A tyrosine on a strand of ClpP, the proteolytic subunit of the ATP-dependent Clp protease from Bacillaceae, offers a binder both an aromatic ring to lean on and a backbone to hydrogen-bond with. The binder considered here is a nanobody.

Target sequence: MKKTLVVEYFSKIEDTLINQVILEIEKAAVNGFERVVLLIASTGGDTDAGIKGYNYLKSMIDKIQIITFNVGFVESAAISLYCGGEERYAVPTSHFLIHQARQNYSSYTVNKIKNEIKLIKENNKRSISVIKDNVVQSNRKVLEAYYAGTTLSPKEAENWGLINAQTNGIDDNYFKAIGSNYEYFSLYK

Starting nanobody: QVQLVESGGGLVQPGGSLRLSCAASGFAVRNRYMSWVRQAPGEGFEWVSSIRRSGKTEDGDSAKGRFTTSRDDAKNTLYLQMSNLQPEDTGVYYCATVHFNFVEYVISSWGQGTQVTVSS

Predicted starting complex, target first:
């Protein structure tokens, strides 16, 4: 059994937590780990942090095997992190939620509102690009789903090419991994 | 429904070449971790070669340097190009889908297999 680091990401997407994921994976790579399994249950959060996580995981594909699992829900900015896996799986009872960035406005100057609108458009463009690069679904349908706010079942995600397959029995196999070449690192806040 | 149909097997002389095909339906081969597996008479199954979503290939010890796995995403077809075949390569060759179950890779679907026979 490959020496494996299991990272449990069960929190919102935040820059400090993504930095901890990066640190733990770098430590694993120099300590002879062959694989990272990233278990994700997240409603999303910071778009920049999600994309940073995505880019980091992609940069590591030739150095350490990276596999991501949706173990309940992967939503919004968490989809970017999830797409960093070179193999991607989901439990049958999970879902993915694809939706556009949202921003609340208070009473501000016209220039502040313009800058915030520009940021939202850029975040949408980058998030769409990550999804587009990691699915076989047409660009037009990705755009439509993104702006409509679309929930994908694991079967729909499989048809999109977002996941390799659904996987059953992760709780039983988690149990079998105890006392093996598996080490665990959990992130919750 | 997932289906995998292998073809292209046959009788060849030692040193010969064959190209096996695996036509897939019910899923897109570019989305899956795909493998070739073989079974010699009276033996267990032996992993031959695999191709990942990225197109990255991995070879088993017996296939290294002689066999090449590829796919044609437009035809939804997986290929195994075999060269310098020897009598010990004789067996039934299967195309399979593979998934990771958190602990190990398991075969989730098989084809019916195609016979390869290498003899003089």
């Amino acid at each position: 059994m490959k020496k494996t680091l299991v990272v449990e990401y069960f929190s919102k997407i935040e820059d400090t937590l993504i930095n901890q994921v990066i640190l733990e994976i770098e430590k694993a790579a120099v300590n002879g780990f062959e694989r990272v399994v990233l278990l994700i249950a997240s409603t999303g959060g910071d778009t920049d942090a999600g994309i940073k996580g995505y880019n980091y995981l992609k940069s590591m594909i030739d150095k350490i095997q990276i596999i991501t699992f949706n173990v309940g829900f992967v939503e919004s900015a968490a989809i970017s992190l999830y797409c960093g896996g070179e193999e991607r799986y989901a439990v049958p009872t999970s879902h993915f939620l694809i939706h556009q960035a949202r921003q609340n406005y208070s009473s501000y100057t016209v220039n502040k509102i313009k800058n915030e609108i520009k940021l939202i458009k850029e975040n949408n463009k980058r998030s769409i690009s990550v999804i587009k690069d990691n699915v076989v679904q047409s660009n037009r349908k990705v755009l439509e789903a993104y702006y409509a706010g679309t929930t994908l079942s694991p079967k729909e995600a499989e048809n999109w090419g977002l996941i390799n397959a659904q996987t059953n029995g992760i709780d039983d196999n988690y149990f079998k991994a105890i006392g093996s070449n598996y080490e665990y690192f959990s992130l919750y806040k | 429904q997932v289906q995998l149909v292998e073809s292209g097997g046959g009788l060849v002389q030692p040193g010969g070449s064959l190209r096996l095909s695996c036509a897939a339906s019910g899923f897109a081969v570019r989305n899956r971790y795909m493998s070739w597996v073989r079974q010699a008479p009276g033996e267990g199954f032996e992993w031959v070669s695999s191709i990942r979503r990225s197109g990255k290939t991995e070879d088993g010890d017996s296939a290294k340097g002689r066999f090449t796995t590829s796919r044609d995403d437009a035809k939804n077809t997986l290929y195994l190009q075999m060269s310098n075949l020897q009598p010990e390569d004789t067996g039934v060759y299967y195309c399979a889908t593979v998934h990771f179950n958190f602990v190990e890779y398991v075969i989730s679907s098989w084809g019916q297999g195609t016979q390869v026979t290498v003899s003089s």

Each chain is numbered sequentially, without an antibody numbering scheme, making that tyrosine the target's Tyr89. The nanobody's CDR3 covers it and a neighbouring hydrophobic patch, while CDR1 and CDR2 meet more polar surroundings. All structures and binding changes below are computed predictions, not experimental observations. Mutations are always in the nanobody, and the starting design is the first running best.

## Trial 1: positions 30 and 102

With Arg30→Ser and Phe102→Leu, predicted affinity is essentially unchanged, and the starting design stays. In CDR1, Ser30 only grazes target Val136, on which arginine rested. In CDR3, Leu102 reaches less of the hydrophobic patch but keeps target Val37, Ile170 and Tyr174 and the backbone hydrogen bond to Tyr182. New contacts from binder Asn31, Asn101 and Val103 may offset the losses.

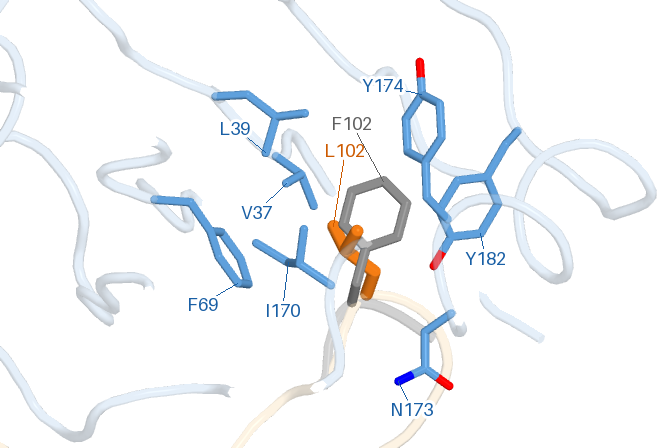
Phe102→Leu near target Val37, Ile170 and Tyr182, with the old side chain gray, the new one orange and target residues blue. Throughout, dashed lines are the polar contacts of just the one model drawn; the text goes by what most predictions agree on, which may be fewer bonds.

## Trial 2: positions 32 and 102

Arg32→Asn with Phe102→Met ranks far lower and is discarded. No reliable complex emerges. Asparagine cannot reproduce the salt bridge from CDR1's Arg32 to target Glu158, and flexible methionine may fill the hydrophobic patch poorly, but either could be responsible.

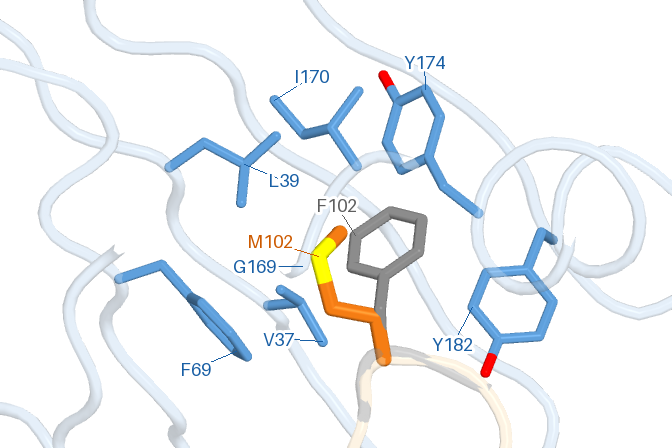
Phe102→Met among target Val37, Phe69 and Ile170.

## Trial 3: positions 100 and 102

Phe100→Pro and Phe102→Leu are expected to reduce affinity sharply and are dropped. The binder's placement becomes uncertain. Phe100, in CDR3, lies against target Arg35, Ile67, Phe69 and Tyr89, with a backbone hydrogen bond to the last. Since Leu102 is tolerated in trial 1, suspicion falls on proline, which lacks both the aromatic ring and a backbone NH.

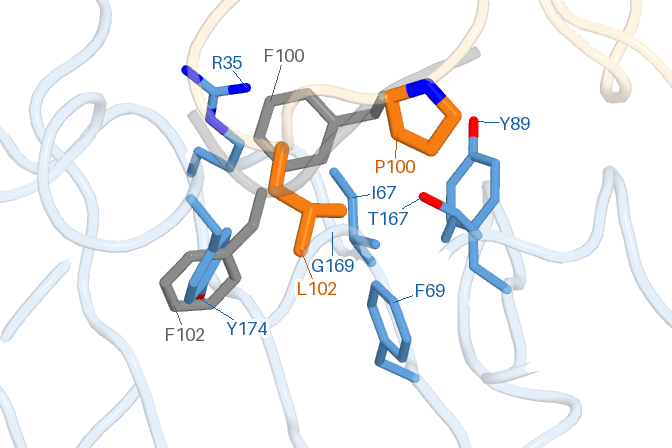
Phe100→Pro and Phe102→Leu with target Ile67, Phe69, Tyr89 and Tyr174.

## Trial 4: position 33

Tyr33→Phe ranks level with the running best and is not adopted. This CDR1 tyrosine only brushes target Glu87 and Asn164, and phenylalanine brushes just Asn164, so the hydroxyl appears to contribute little.

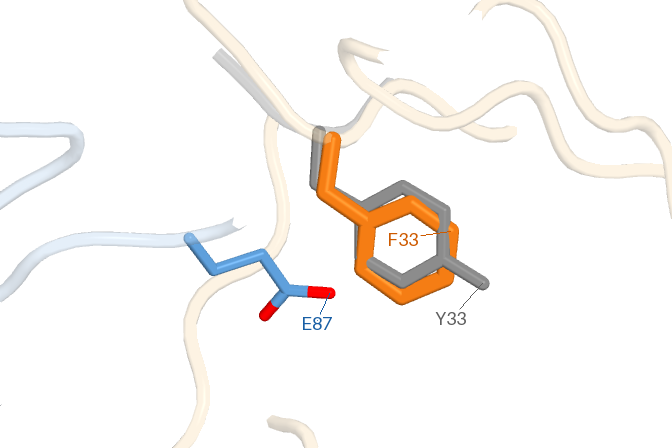
Tyr33→Phe beside target Glu87.

## Trial 5: position 100

Phe100→Leu is predicted to diminish binding greatly and is rejected. This mutation alone leaves no dependable binding arrangement. Leucine retains hydrophobicity and a normal backbone, which suggests that the surface around target Phe69 and Tyr89 needs the size or flatness of a ring.

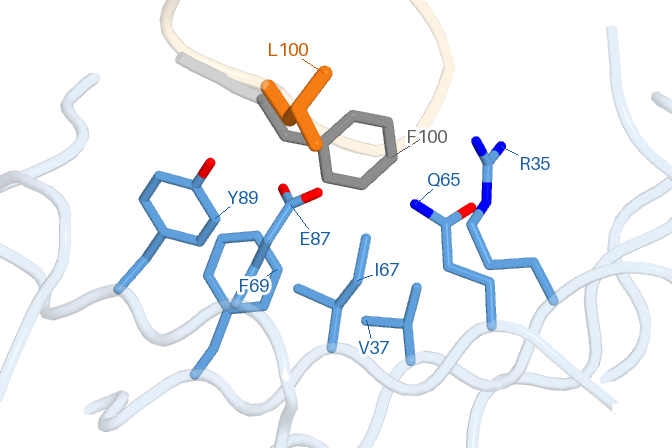
Phe100→Leu, with the variant laid onto the earlier design's pose, near target Ile67, Phe69 and Tyr89.

## Trial 6: positions 99 and 101

His99→Tyr with Asn101→Asp ranks higher and becomes the running best. In CDR3, histidine's packing on target Tyr89 and Ala165 gives way to tyrosine's on Thr167. Asp101 keeps the backbone hydrogen bond to target Asn173 and adds a side-chain bond, a natural pairing of carboxylate and amide. Nearby, binder Phe100 gains target Val37 and binder Val103 gains Lys176, while Phe102 loses Asn173 and Tyr174. The two mutations' contributions cannot be separated.

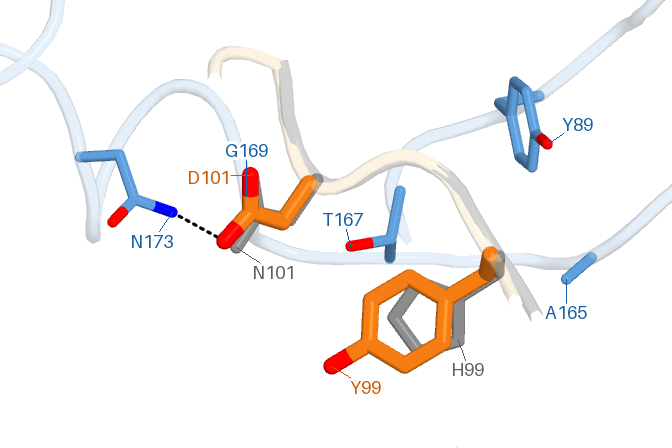
His99→Tyr and Asn101→Asp near target Tyr89, Thr167 and Asn173.

## Trial 7: positions 31 and 105

Predicted affinity is much lower with Asn31→Phe and Tyr105→Pro, so neither is kept. The complex cannot be modelled with confidence. Asn31, in CDR1, merely skims the target around Val136 and Gly161, whereas Tyr105, in CDR3, hydrogen-bonds to target Gln65 and Glu87. Proline's inability to make those bonds is a plausible cause, though untested alone.

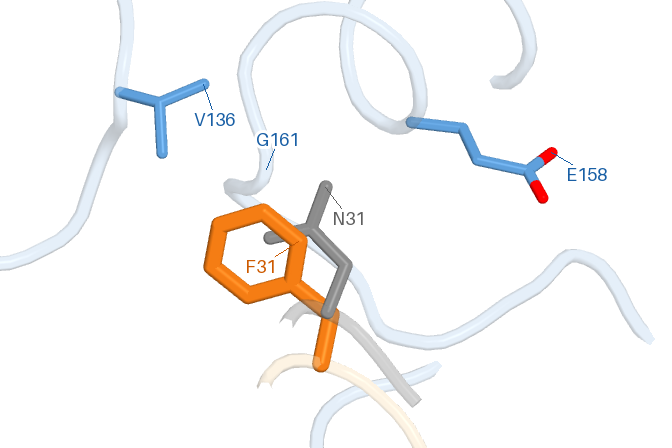
Asn31→Phe near target Val136, Glu158 and Gly161.

## Trial 8: positions 30 and 52

Arg30→Ser and Arg52→Leu leave the ranking about where it is, and the running best stands. Ser30 loses hold of target Val136. In CDR2, Leu52 still touches target Glu86 but gives up arginine's salt bridge to it and the contact with Gln65. It also removes a positive charge near target Lys2, so lost attraction and relieved repulsion may cancel.

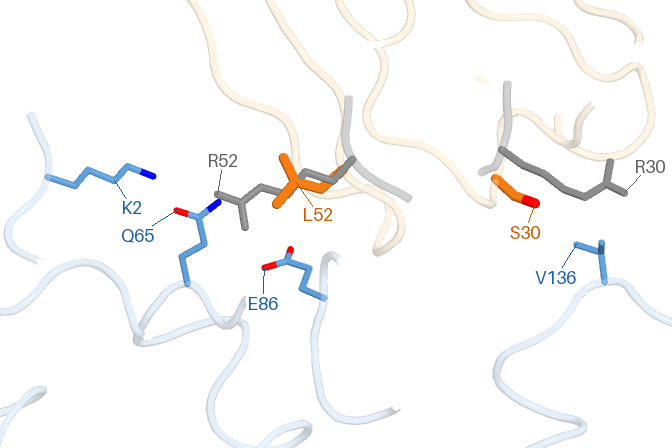
Arg30→Ser and Arg52→Leu with target Lys2, Gln65, Glu86 and Val136.

## Trial 9: positions 100 and 102

The pair Phe100→Met and Phe102→His ranks far worse and is set aside. No credible pose remains. Methionine removes the ring beside target Tyr89, while histidine brings polarity to the patch formed by target Val6, Val37, Leu39 and Ile170. Either could be costly.

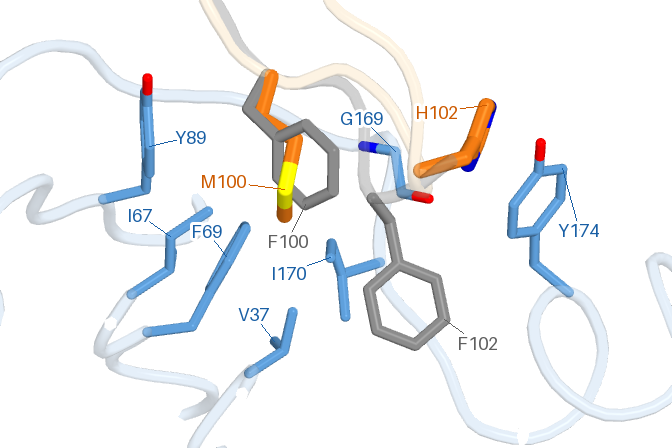
Phe100→Met and Phe102→His among target Val37, Phe69, Tyr89 and Ile170.

## Trial 10: positions 30 and 100

Together, Arg30→Ser and Phe100→Leu are expected to reduce affinity severely and go no further. The binder again finds no trustworthy position. Ser30 appears in two neutral variants, whereas Leu100 is damaging alone, so lost ring packing on target Phe69 and Tyr89 is the likely cause.

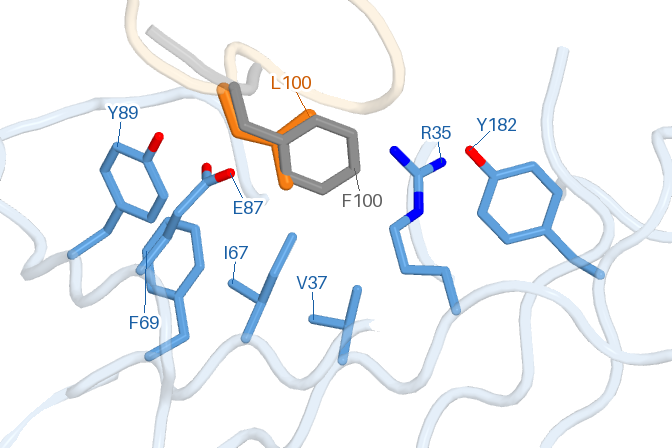
Phe100→Leu beside target Val37, Phe69 and Tyr89.

## Trial 11: positions 31 and 100

Asn31→Phe with Phe100→Leu ranks much lower and is not retained. Without a reliable structure, the new ring's contacts are unknown. Leu100 could account for the whole loss, so this trial says little about position 31.

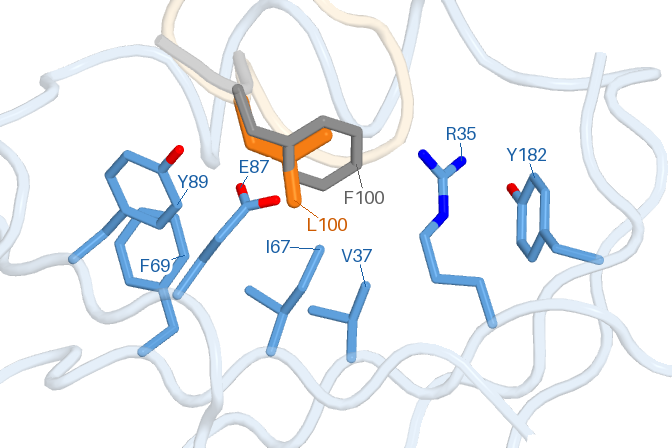
Phe100→Leu near target Arg35, Ile67 and Tyr89.

## Trial 12: positions 29 and 31

Val29→Phe and Asn31→Phe are predicted to boost binding greatly, giving a new running best. Where asparagine made glancing contact, Phe31 settles against target Asn134, Val135, Val136 and Gly161 and forms a backbone hydrogen bond to Asn164.

The surrounding contacts shift too. Binder Ala28 replaces Arg30 against target Val136, and Arg30 bonds to the backbone of target Val135. Binder Arg32 loses its salt bridge to target Glu158 but packs against Asn164, and binder Arg53 releases the backbone of target Gly161.

Burial of the Phe31 ring is the apparent gain, implying that its partner mutations cause the losses in trials 7 and 11. However, Phe29, which like valine has no lasting target contact, may help by shaping CDR1.

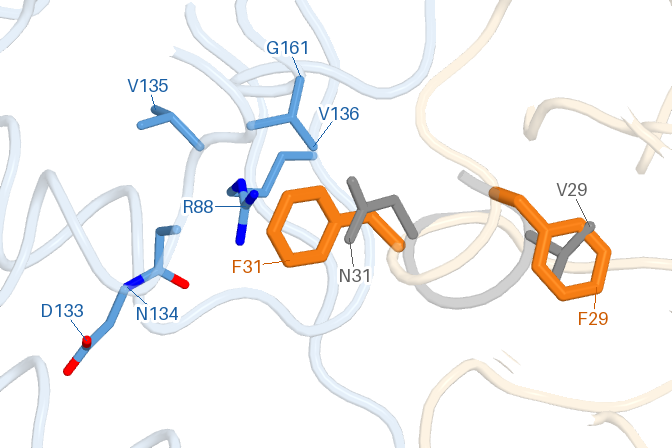
Val29→Phe and Asn31→Phe, with the old binder laid onto the new pose, near target Asn134, Val135, Val136 and Gly161.

## Trial 13: positions 32 and 101

Arg32→His with Asp101→Glu ranks worse, leaving the running best in place. His32 preserves arginine's contacts with target Asn164. The longer Glu101, however, bonds to target Thr167 in place of Asn173, and binder Tyr99 and Phe102 lose some packing despite gains elsewhere. This hints that side-chain length matters at 101, although the mutation is not isolated.

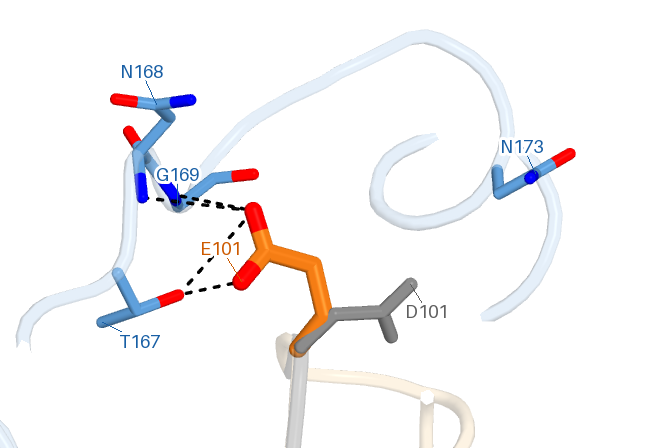
Asp101→Glu between target Thr167 and Asn173.

## Trial 14: position 33

Predicted affinity is higher with Tyr33→Lys, which joins the running best. Tyrosine by now packs against target Glu87; lysine scarcely touches it, while binder Arg53 gains a hydrogen bond to the backbone of target Glu86. A positive charge may suit these acidic neighbours, which would also fit the neutral result for phenylalanine, but Lys33's direct contacts do not explain the gain.

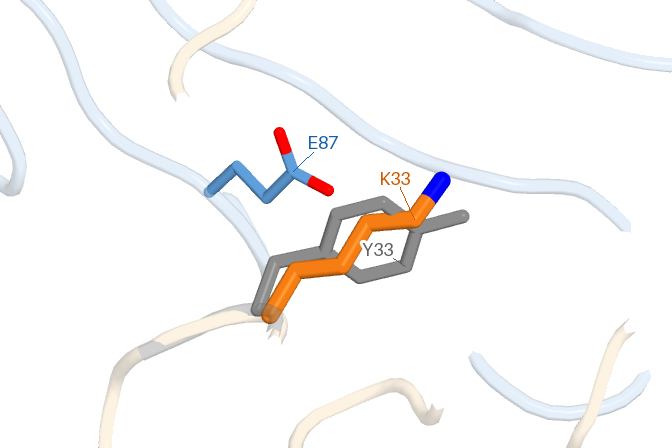
Tyr33→Lys beside target Glu87.

## Trial 15: position 105

Tyr105→Arg is predicted to diminish binding substantially and is rejected. Although its charge might seem to suit target Glu87, arginine makes no stable contact, forfeiting tyrosine's packing there and its hydrogen bonds to Gln65 and Glu87. Binder Tyr99, Asp101 and Phe102 also lose contacts, suggesting that Tyr105 helps seat the whole of CDR3.

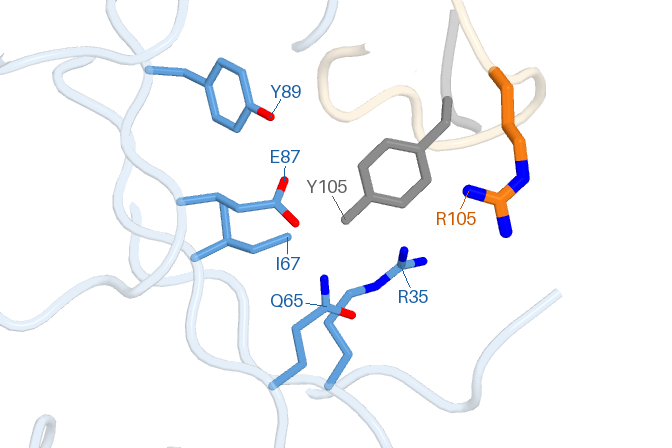
Tyr105→Arg near target Arg35, Gln65 and Glu87.

## Trial 16: positions 28 and 101

With Ala28→Gln and Asp101→Leu, the design ranks far lower, and both are dropped. Its pose is unresolved. Glutamine may crowd target Val136, against which alanine sits, and leucine cannot make aspartate's side-chain hydrogen bond to target Asn173. The trial does not distinguish these explanations.

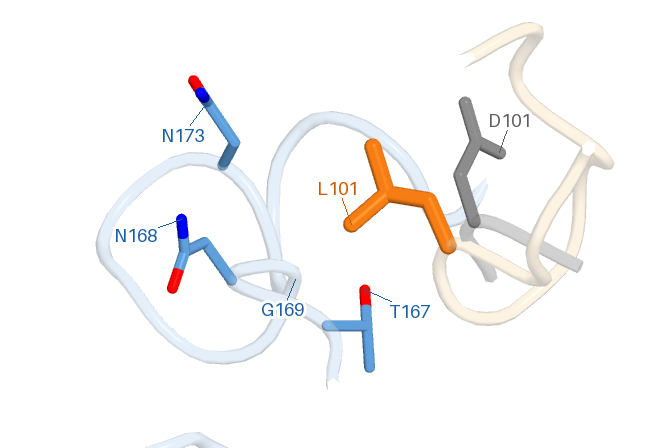
Asp101→Leu near target Thr167 and Asn173.

## Trial 17: positions 31 and 101

Phe31→Val and Asp101→Asn are expected to reduce affinity and are not carried forward. Val31 keeps target Gly161 and the backbone bond to Asn164 but no longer reaches Asn134, Val135 or Val136. Asn101 retains only the backbone bond to target Asn173. Both losses probably matter, and new contacts, including a salt bridge from binder Lys33 to target Glu87, evidently do not compensate.

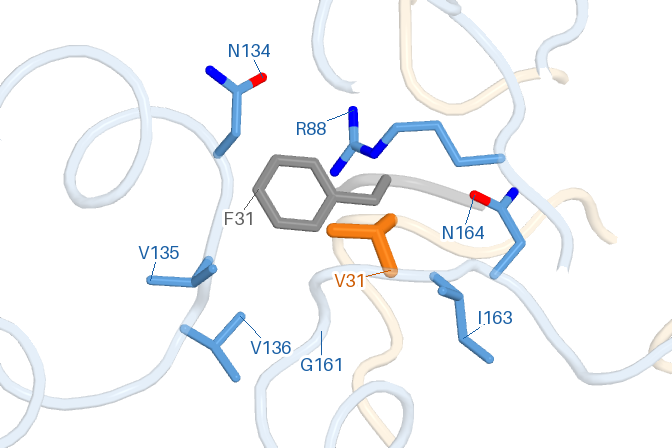
Phe31→Val near target Asn134, Val135, Val136 and Gly161.

## The resulting design

The overall best is the design from trial 14, carrying Val29→Phe, Asn31→Phe, Tyr33→Lys, His99→Tyr and Asn101→Asp. It ranks far higher than the start, and its interface is predicted with confidence.

Final nanobody: QVQLVESGGGLVQPGGSLRLSCAASGFAFRFRKMSWVRQAPGEGFEWVSSIRRSGKTEDGDSAKGRFTTSRDDAKNTLYLQMSNLQPEDTGVYYCATVYFDFVEYVISSWGQGTQVTVSS

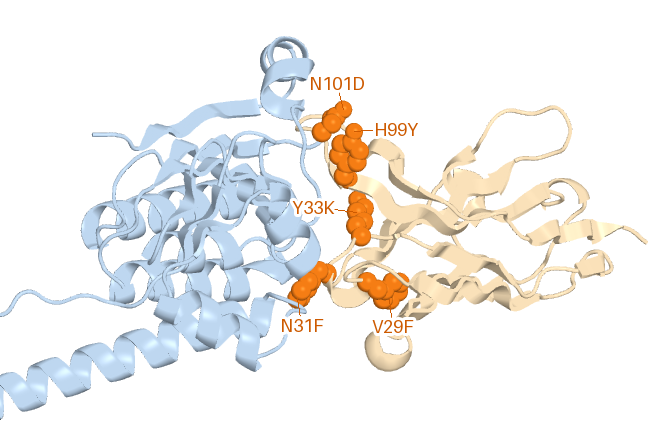
The whole final complex, with the target pale blue, the binder pale orange and side chains that differ from the start as orange spheres.

## What the target asks of a binder

The predictions favor a CDR3 with phenylalanine at 100, against target Phe69 and Tyr89, and tyrosine at 105, bonded to target Gln65 and Glu87. Position 102 appears to need a hydrophobe for target Val37 and Ile170: phenylalanine serves, and leucine is tolerated in one pairing. A short hydrogen-bond acceptor, aspartate, is favored at 101 for target Asn173, together with Tyr99.

In CDR1, the predictions favor a large ring at 31 against the target's Asn134–Val136 stretch, accompanied by Phe29, and lysine at 33 near target Glu87. Positions 30 and 52 seem permissive, at least before the mutations at 29 and 31.

The clearest substitutions to avoid are leucine at 100 and arginine at 105, each predicted to be very costly alone. Proline at either position, methionine at 100, methionine or histidine at 102, glutamate or leucine at 101, valine at 31, asparagine or histidine at 32 and glutamine at 28 also warrant caution, though each is disfavored only in combination with another mutation.